The target was a bacterial GCN5 family acetyltransferase.

Target sequence: MSNFPIAVDEKMVGEYPAETKSGGGYFYDDVLEYRVWCRPWLGAPDEFDGEIYYYAFSSFEAAKEFSDNTTGSEQPLVLVRQLEWIDEPTPGQFIPMKGERITEWLVEWLQGNKRSEQTISQFIEASVGA

Starting binder sequence: MLERLQEIFFEILYDFLFEGDPEAFEILEEIYDIMMELAKEIEDEVERRRLYGFLADIRFILRRIEIGDDLEEIKEMYRRLYKSYIPQ

In silico complex, binder last:
Amino acid sequence: MSNFPIAVDEKMVGEYPAETKSGGGYFYDDVLEYRVWCRPWLGAPDEFDGEIYYYAFSSFEAAKEFSDNTTGSEQPLVLVRQLEWIDEPTPGQFIPMKGERITEWLVEWLQGNKRSEQTISQFIEASVGA
Amino acid sequence: MLERLQEIFFEILYDFLFEGDPEAFEILEEIYDIMMELAKEIEDEVERRRLYGFLADIRFILRRIEIGDDLEEIKEMYRRLYKSYIPQ
Repeated sequence: MSNFPIAVDEKMVGEYPAETKSGGGYFYDDVLEYRVWCRPWLGAPDEFDGEIYYYAFSSFEAAKEFSDNTTGSEQPLVLVRQLEWIDEPTPGQFIPMKGERITEWLVEWLQGNKRSEQTISQFIEASVGA
Repeated sequence: MLERLQEIFFEILYDFLFEGDPEAFEILEEIYDIMMELAKEIEDEVERRRLYGFLADIRFILRRIEIGDDLEEIKEMYRRLYKSYIPQ
């Protein structure tokens, strides 16, 4: 069973901005929603005058079922919130960051990359010891 | 070879953003998909996470293009990403 977390706040699903920050950041804190982007020119329903749009879901399974049954849709992506992450301005230079940013990830990234309180410090210590 | 694909991606993205080649976008999506599959084959976790970071960056820029965001902001993003990933 793949471990795809349910959205941390179900009431907010569909309420987050479409635009996000760029970057990977290595680790995530919360899954906010799953997104399925739809393109009318590829056969999806024309909901917004021919523009691309998306539907938001609280679970991967719901998003995947929708995607599999909707022509012109992408495979699901996931909107995550990061409270602590890793910036890498040059290869091998790992800088711990704190704050809040929201990024759109591939769902495959969720596996093994959930942050716990020690994750960032352990990652940094391991990289310095290299 | 991943480095070559990254170079080609930026060359074609330049053609799209600065020279207005409308057919470049579909090619960019194909290159993205190829790199996505290559990322699954990388055994080193740090290297794989770096590639996933690159994939997130370029997917983000491709999405902003599709949404019709401000072209000058997208060009600025291109310049930053180029410097981050392409050796000078």

All structures and outcomes described here were computed, and none was measured in the laboratory.

The first candidate carried R63Y, and predicted binding worsened sharply. In the starting design, Arg63 on the binder's third helix lay against the target's Trp37 and formed salt bridges with its Glu74 and Glu104, despite the like charge of target Arg39 nearby. Tyrosine has no positive charge to offer these glutamates, which probably explained the loss, although the variant could not be placed reliably on the target. The starting design remained the current lead.

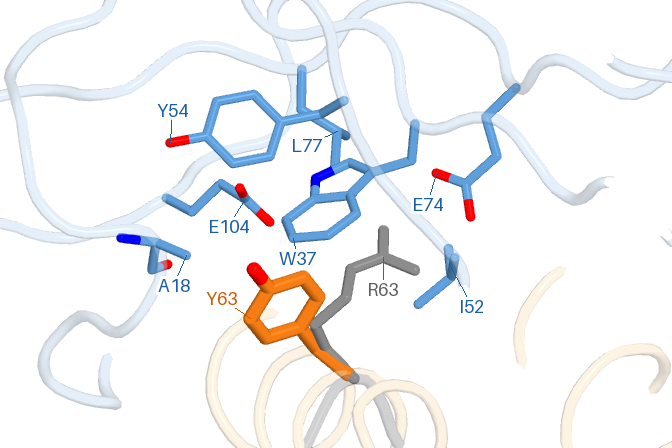
R63Y laid onto the earlier design's pose near target Trp37, Glu74 and Glu104, with the old side chain gray, the new one orange and target residues blue. Only one of the repeated predictions is pictured each time, with dashes for its possible hydrogen bonds; the text goes by what most predictions agree on, which may be fewer bonds.

The substitution R59Y was predicted to hinder binding severely. Binder Arg59, one helical turn before position 63, had rested against the target's Leu77. Arginine can pack through its flexible hydrocarbon stem, and a rigid ring may have fitted that space poorly. The new complex was too uncertain to confirm this, and arginine was retained.

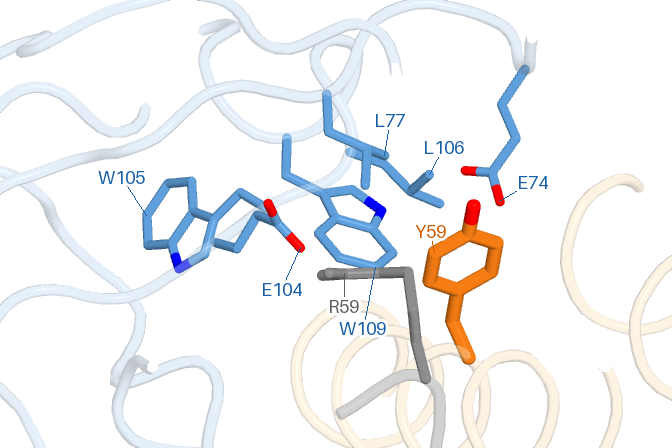
R59Y, with target Glu74, Leu77 and Glu104.

Adding A56E to the binder was expected to make binding weaker. Ala56, in the middle of the third helix, touched the target's Trp109. No dependable pose emerged for the variant, but a larger, charged side chain would plausibly be costly to bury beside an indole ring. The substitution was dropped.

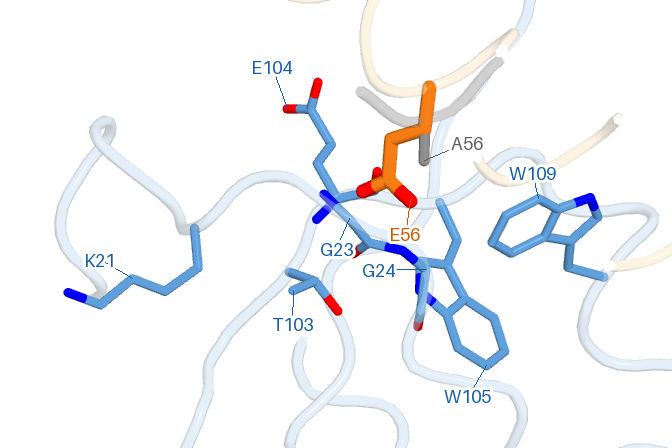
A56E, with target Gly23, Glu104 and Trp109.

Computed binding with E66Q worsened. Near the end of the third helix, binder Glu66 had formed a salt bridge with target Arg39 while lying close to the negative charge of target Glu74. A neutral amide would remove both the ion pair and the repulsion, and glutamine presumably offered too little in exchange. Its own contacts were uncertain, and the current lead stood.

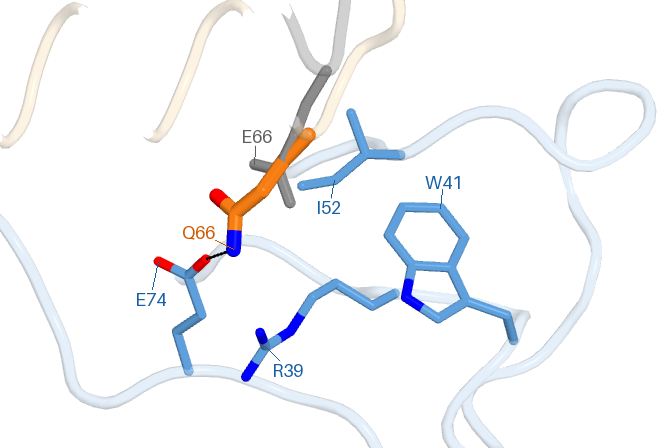
E66Q, with target Arg39, Trp41, Ile52 and Glu74.

For this binder, R63K hindered predicted binding. Lysine kept the positive charge, but it is shorter than arginine and lacks the flat guanidinium group that can share hydrogen bonds among carboxylates. It may therefore have been less able to reach target Glu74 and Glu104 while lying against Trp37, though no trustworthy pose was available. The loss was milder than with tyrosine, suggesting that charge supplied part of what this position needed. Arg63 stayed.

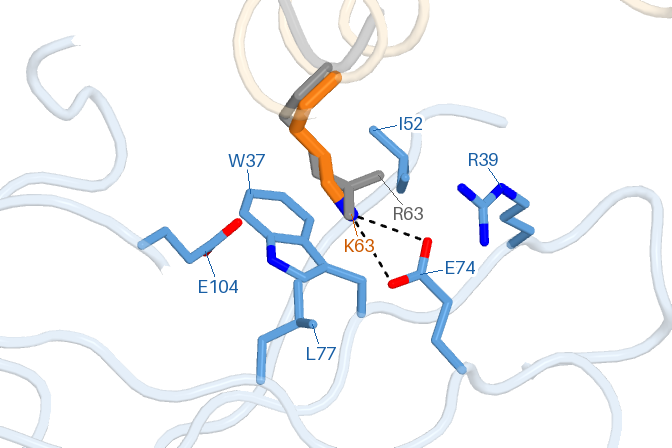
R63K, with target Trp37, Glu74 and Glu104.

Introducing A56F was predicted to weaken binding. Phenylalanine might seem a natural partner for the target's Trp109, which binder Ala56 had contacted, yet the candidate had no well-defined position on the target and was set aside. Since an acidic and an aromatic replacement had both fared worse, the likeliest common cause was a lack of room.

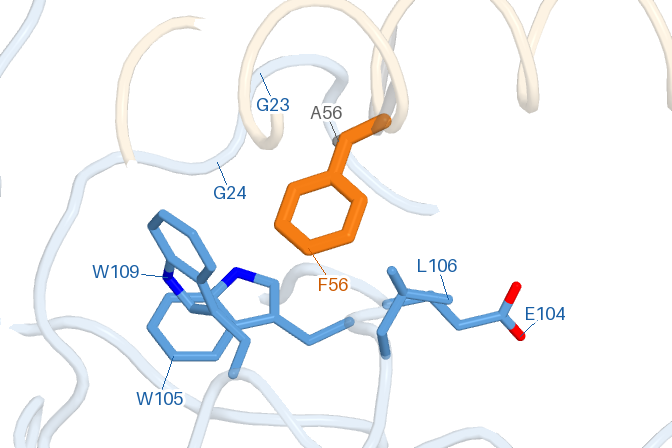
A56F, with target Gly23, Gly24 and Trp109.

With R63I, modelled binding fell steeply. Isoleucine is hydrophobic and could in principle pack against target Trp37, but its short, branched side chain cannot replace salt bridges to target Glu74 and Glu104. That explanation rested on chemistry, because the variant's placement was unreliable. The current lead was unchanged.

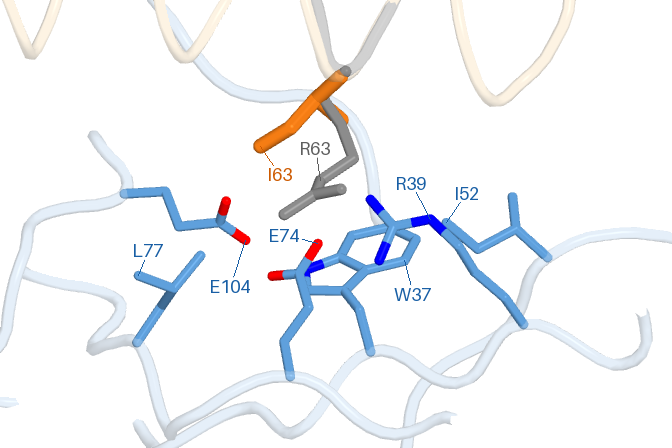
R63I laid onto the earlier design's pose, with target Trp37, Glu74 and Glu104.

The next candidate, R63H, was computed to hinder binding greatly. Histidine is mostly uncharged at neutral pH and reaches less far than arginine, so it probably could not engage the target's glutamates either. Again the pose was unresolved. Taken together, the substitutions at binder position 63 pointed to a need for both charge and reach, and arginine was kept.

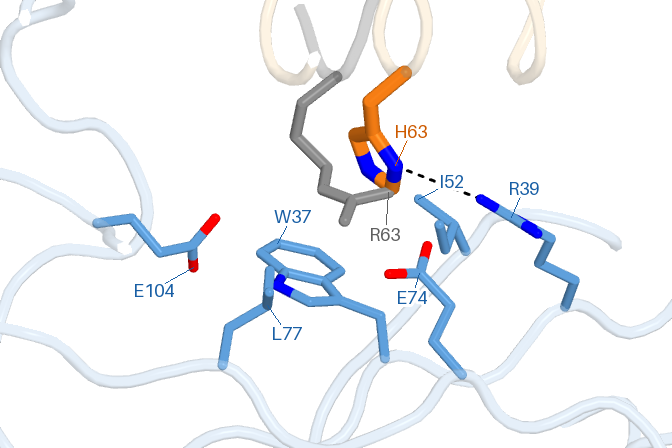
R63H, with target Trp37, Arg39, Glu74 and Glu104.

Adding R49Q was expected to make binding much tighter. Early in the third helix, binder Arg49 had packed against target Tyr26 and Phe27 and formed a hydrogen bond with target Asn113. Gln49 gave up the Phe27 contact, preserved the others and gained a hydrogen bond to the backbone of Tyr26. An amide can both donate and accept hydrogen bonds, and the shorter side chain appeared to hold it at a suitable distance from the target's main chain. This candidate became the current lead.

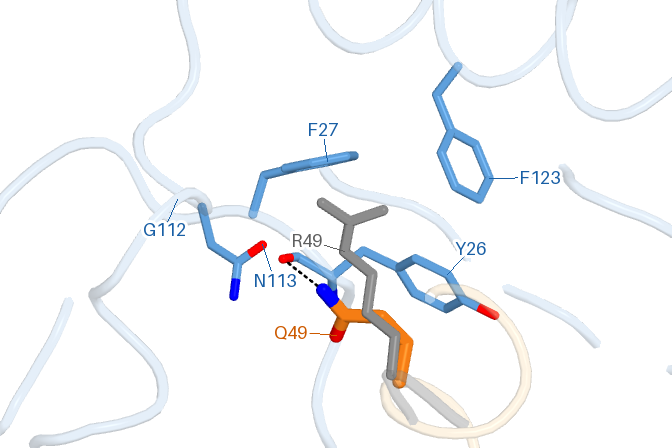
R49Q, with target Tyr26, Phe27 and Asn113.

On that background, predicted binding with V46F worsened. Binder Val46, at the start of the third helix, sat against target Phe94 and Phe123. Phenylalanine kept these partners and also reached target Ser127. Elsewhere, however, binder Gln49 lost its hydrogen bond to the backbone of target Tyr26, and binder Arg50 lost contact with target Pro91, while binder Phe60 picked up target Thr20. The bulky ring may have shifted the helix enough to cost more than it gained. Valine was retained.

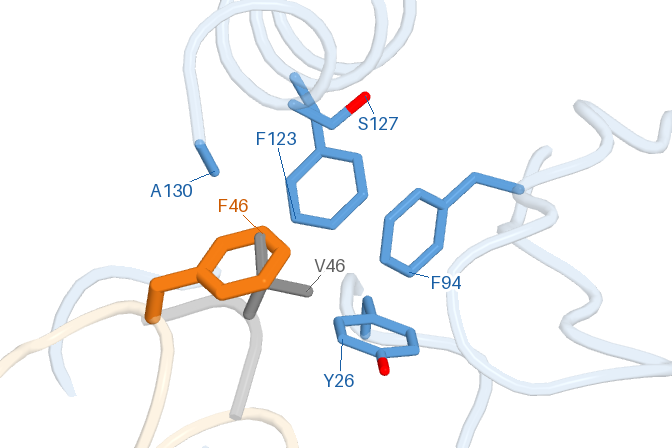
V46F, with target Tyr26, Phe94, Phe123 and Ser127.

The substitution E66M helped computed binding. In the current lead, binder Glu66 paired with target Arg39 and touched target Ile52, but still lay near target Glu74. Methionine surrendered the salt bridge and instead packed against the target's Arg39, Trp41 and Ile52. Glutamine had also removed the charge, in the starting design, and had fared worse, so the gain probably depended on nonpolar packing as well as any relief of repulsion. E66M was carried forward with R49Q.

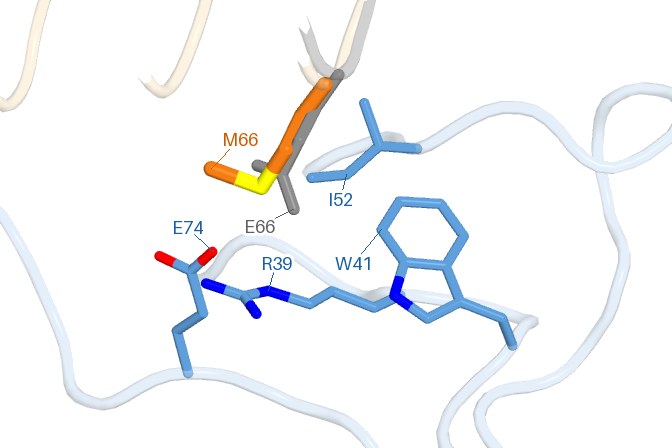
E66M, with target Arg39, Trp41, Ile52 and Glu74.

Adding V46F to this updated binder was predicted to make binding far weaker. As before, the ring extended valine's contacts with target Phe94 and Phe123 to include Ser127, and binder Gln49 lost its hydrogen bond to the backbone of target Tyr26. This time binder Met66 also parted from target Ile52. The recurrence suggested that extra bulk at one end of the helix disturbed contacts along its length, and the substitution was again discarded.

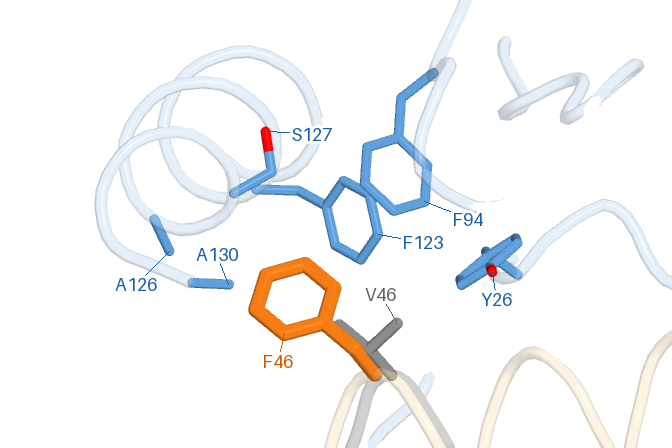
V46F, with target Phe94, Phe123, Ala126 and Ser127.

Modelled binding with R50L deteriorated greatly. Binder Arg50, on the third helix, had lain against Glu88 and Pro91 in a target loop and formed a salt bridge with Glu88. Leucine could supply hydrocarbon surface but no countercharge, which likely made it a poor neighbour for the glutamate. Its contacts could not be assigned with confidence, and Arg50 was kept.

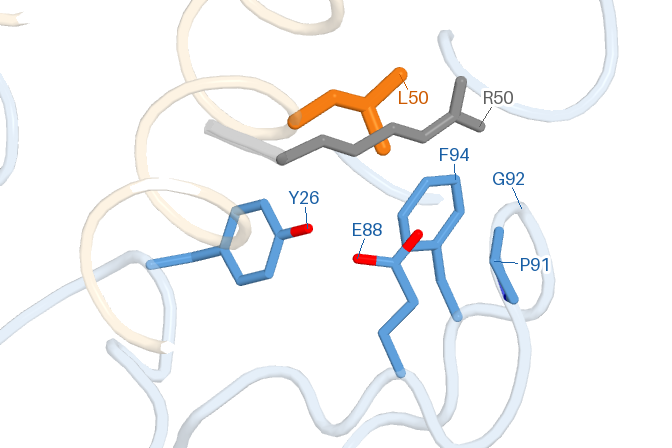
R50L, with target Glu88, Pro91 and Phe94.

For this binder, E47A was predicted to hinder binding. Neither the original Glu47 on the third helix nor its replacement made a consistent contact with the target, and the only change seen elsewhere was that binder Phe60 touched target Thr20. The contacts did not explain the result. The current lead stood.

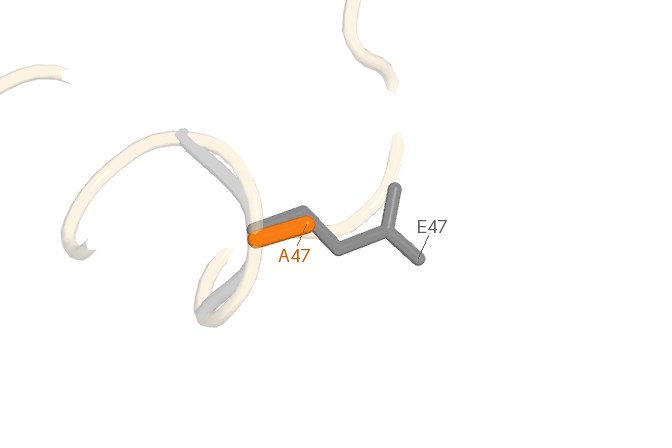
E47A, with no target residue close enough to be drawn.

Introducing F60L was expected to tighten binding. Binder Phe60, midway along the third helix, had lain against the target's loop residues Lys21 and Ser22, whereas leucine touched only Ser22. The contacts alone did not account for the gain, although a smaller side chain may have been easier to accommodate beside this polar loop. F60L joined R49Q and E66M in the current lead.

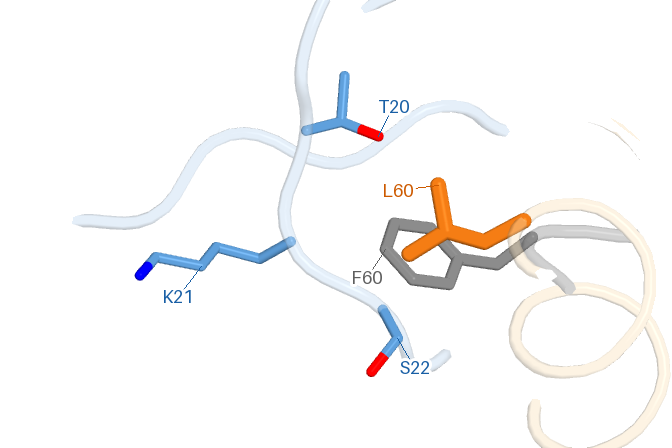
F60L, with target Thr20, Lys21 and Ser22.

Predicted binding with I67E worsened sharply. Binder Ile67, at the end of the third helix, had packed against target Trp37, and glutamate contacted target Ile52 instead. Binder Arg59 gained a salt bridge with target Glu104, and binder Arg63 no longer lay close to target Arg39. These seemingly favorable changes were probably outweighed by replacing the tryptophan's hydrophobic partner with a carboxylate next to nonpolar surface. The substitution was not kept.

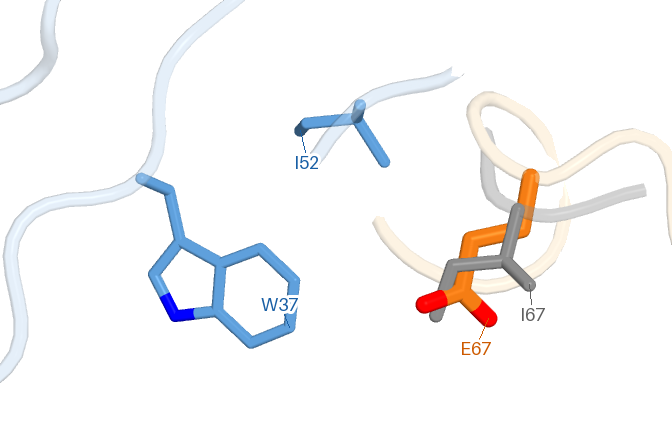
I67E, with target Trp37 and Ile52.

The best design overall combined R49Q, E66M and F60L. It was predicted to bind far better than the starting design, and its interface was modelled with confidence.

Final binder sequence: MLERLQEIFFEILYDFLFEGDPEAFEILEEIYDIMMELAKEIEDEVERQRLYGFLADIRLILRRIMIGDDLEEIKEMYRRLYKSYIPQ

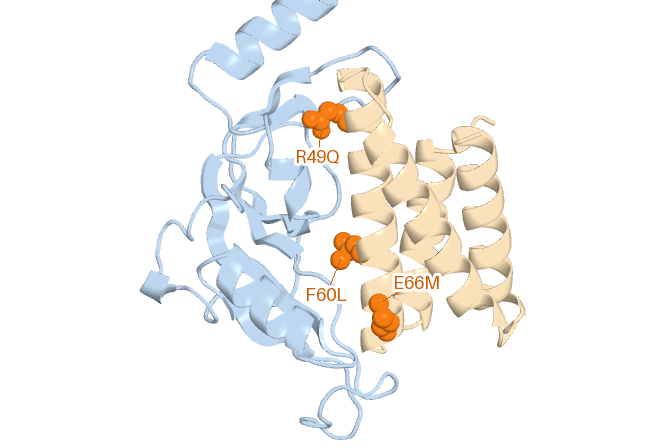
The final complex, with the target pale blue, the binder pale orange and the side chains changed by R49Q, F60L and E66M as orange spheres.

The predictions favored a binder that met this target mainly through its third helix. They preferred arginine at binder position 63, beside target Trp37 and Glu74, at position 50, opposite target Glu88, and at position 59, against target Leu77. Glutamine suited position 49, where it formed hydrogen bonds with the target's Tyr26 backbone and Asn113. Nonpolar side chains of modest size did best at several other sites: valine at 46 against target Phe94 and Phe123, alanine at 56 against target Trp109, leucine at 60 beside target Ser22, methionine at 66 among target Arg39, Trp41 and Ile52, and isoleucine at 67 against target Trp37.

Other contacts in the final model were never varied. Binder Tyr52 and Leu55 lay against target Trp109, and binder Asp57 formed a hydrogen bond with the backbone of target Gly23. From the binder's second helix, Glu29 paired with target Arg39 and Met36 touched target Leu106.

The predictions disfavored added bulk at binder positions 46 and 56, uncharged replacements for the arginines at 50, 59 and 63, and even lysine at 63. They also weighed against glutamine at 66, a negative charge at 67 and, for reasons the contacts left open, alanine at 47.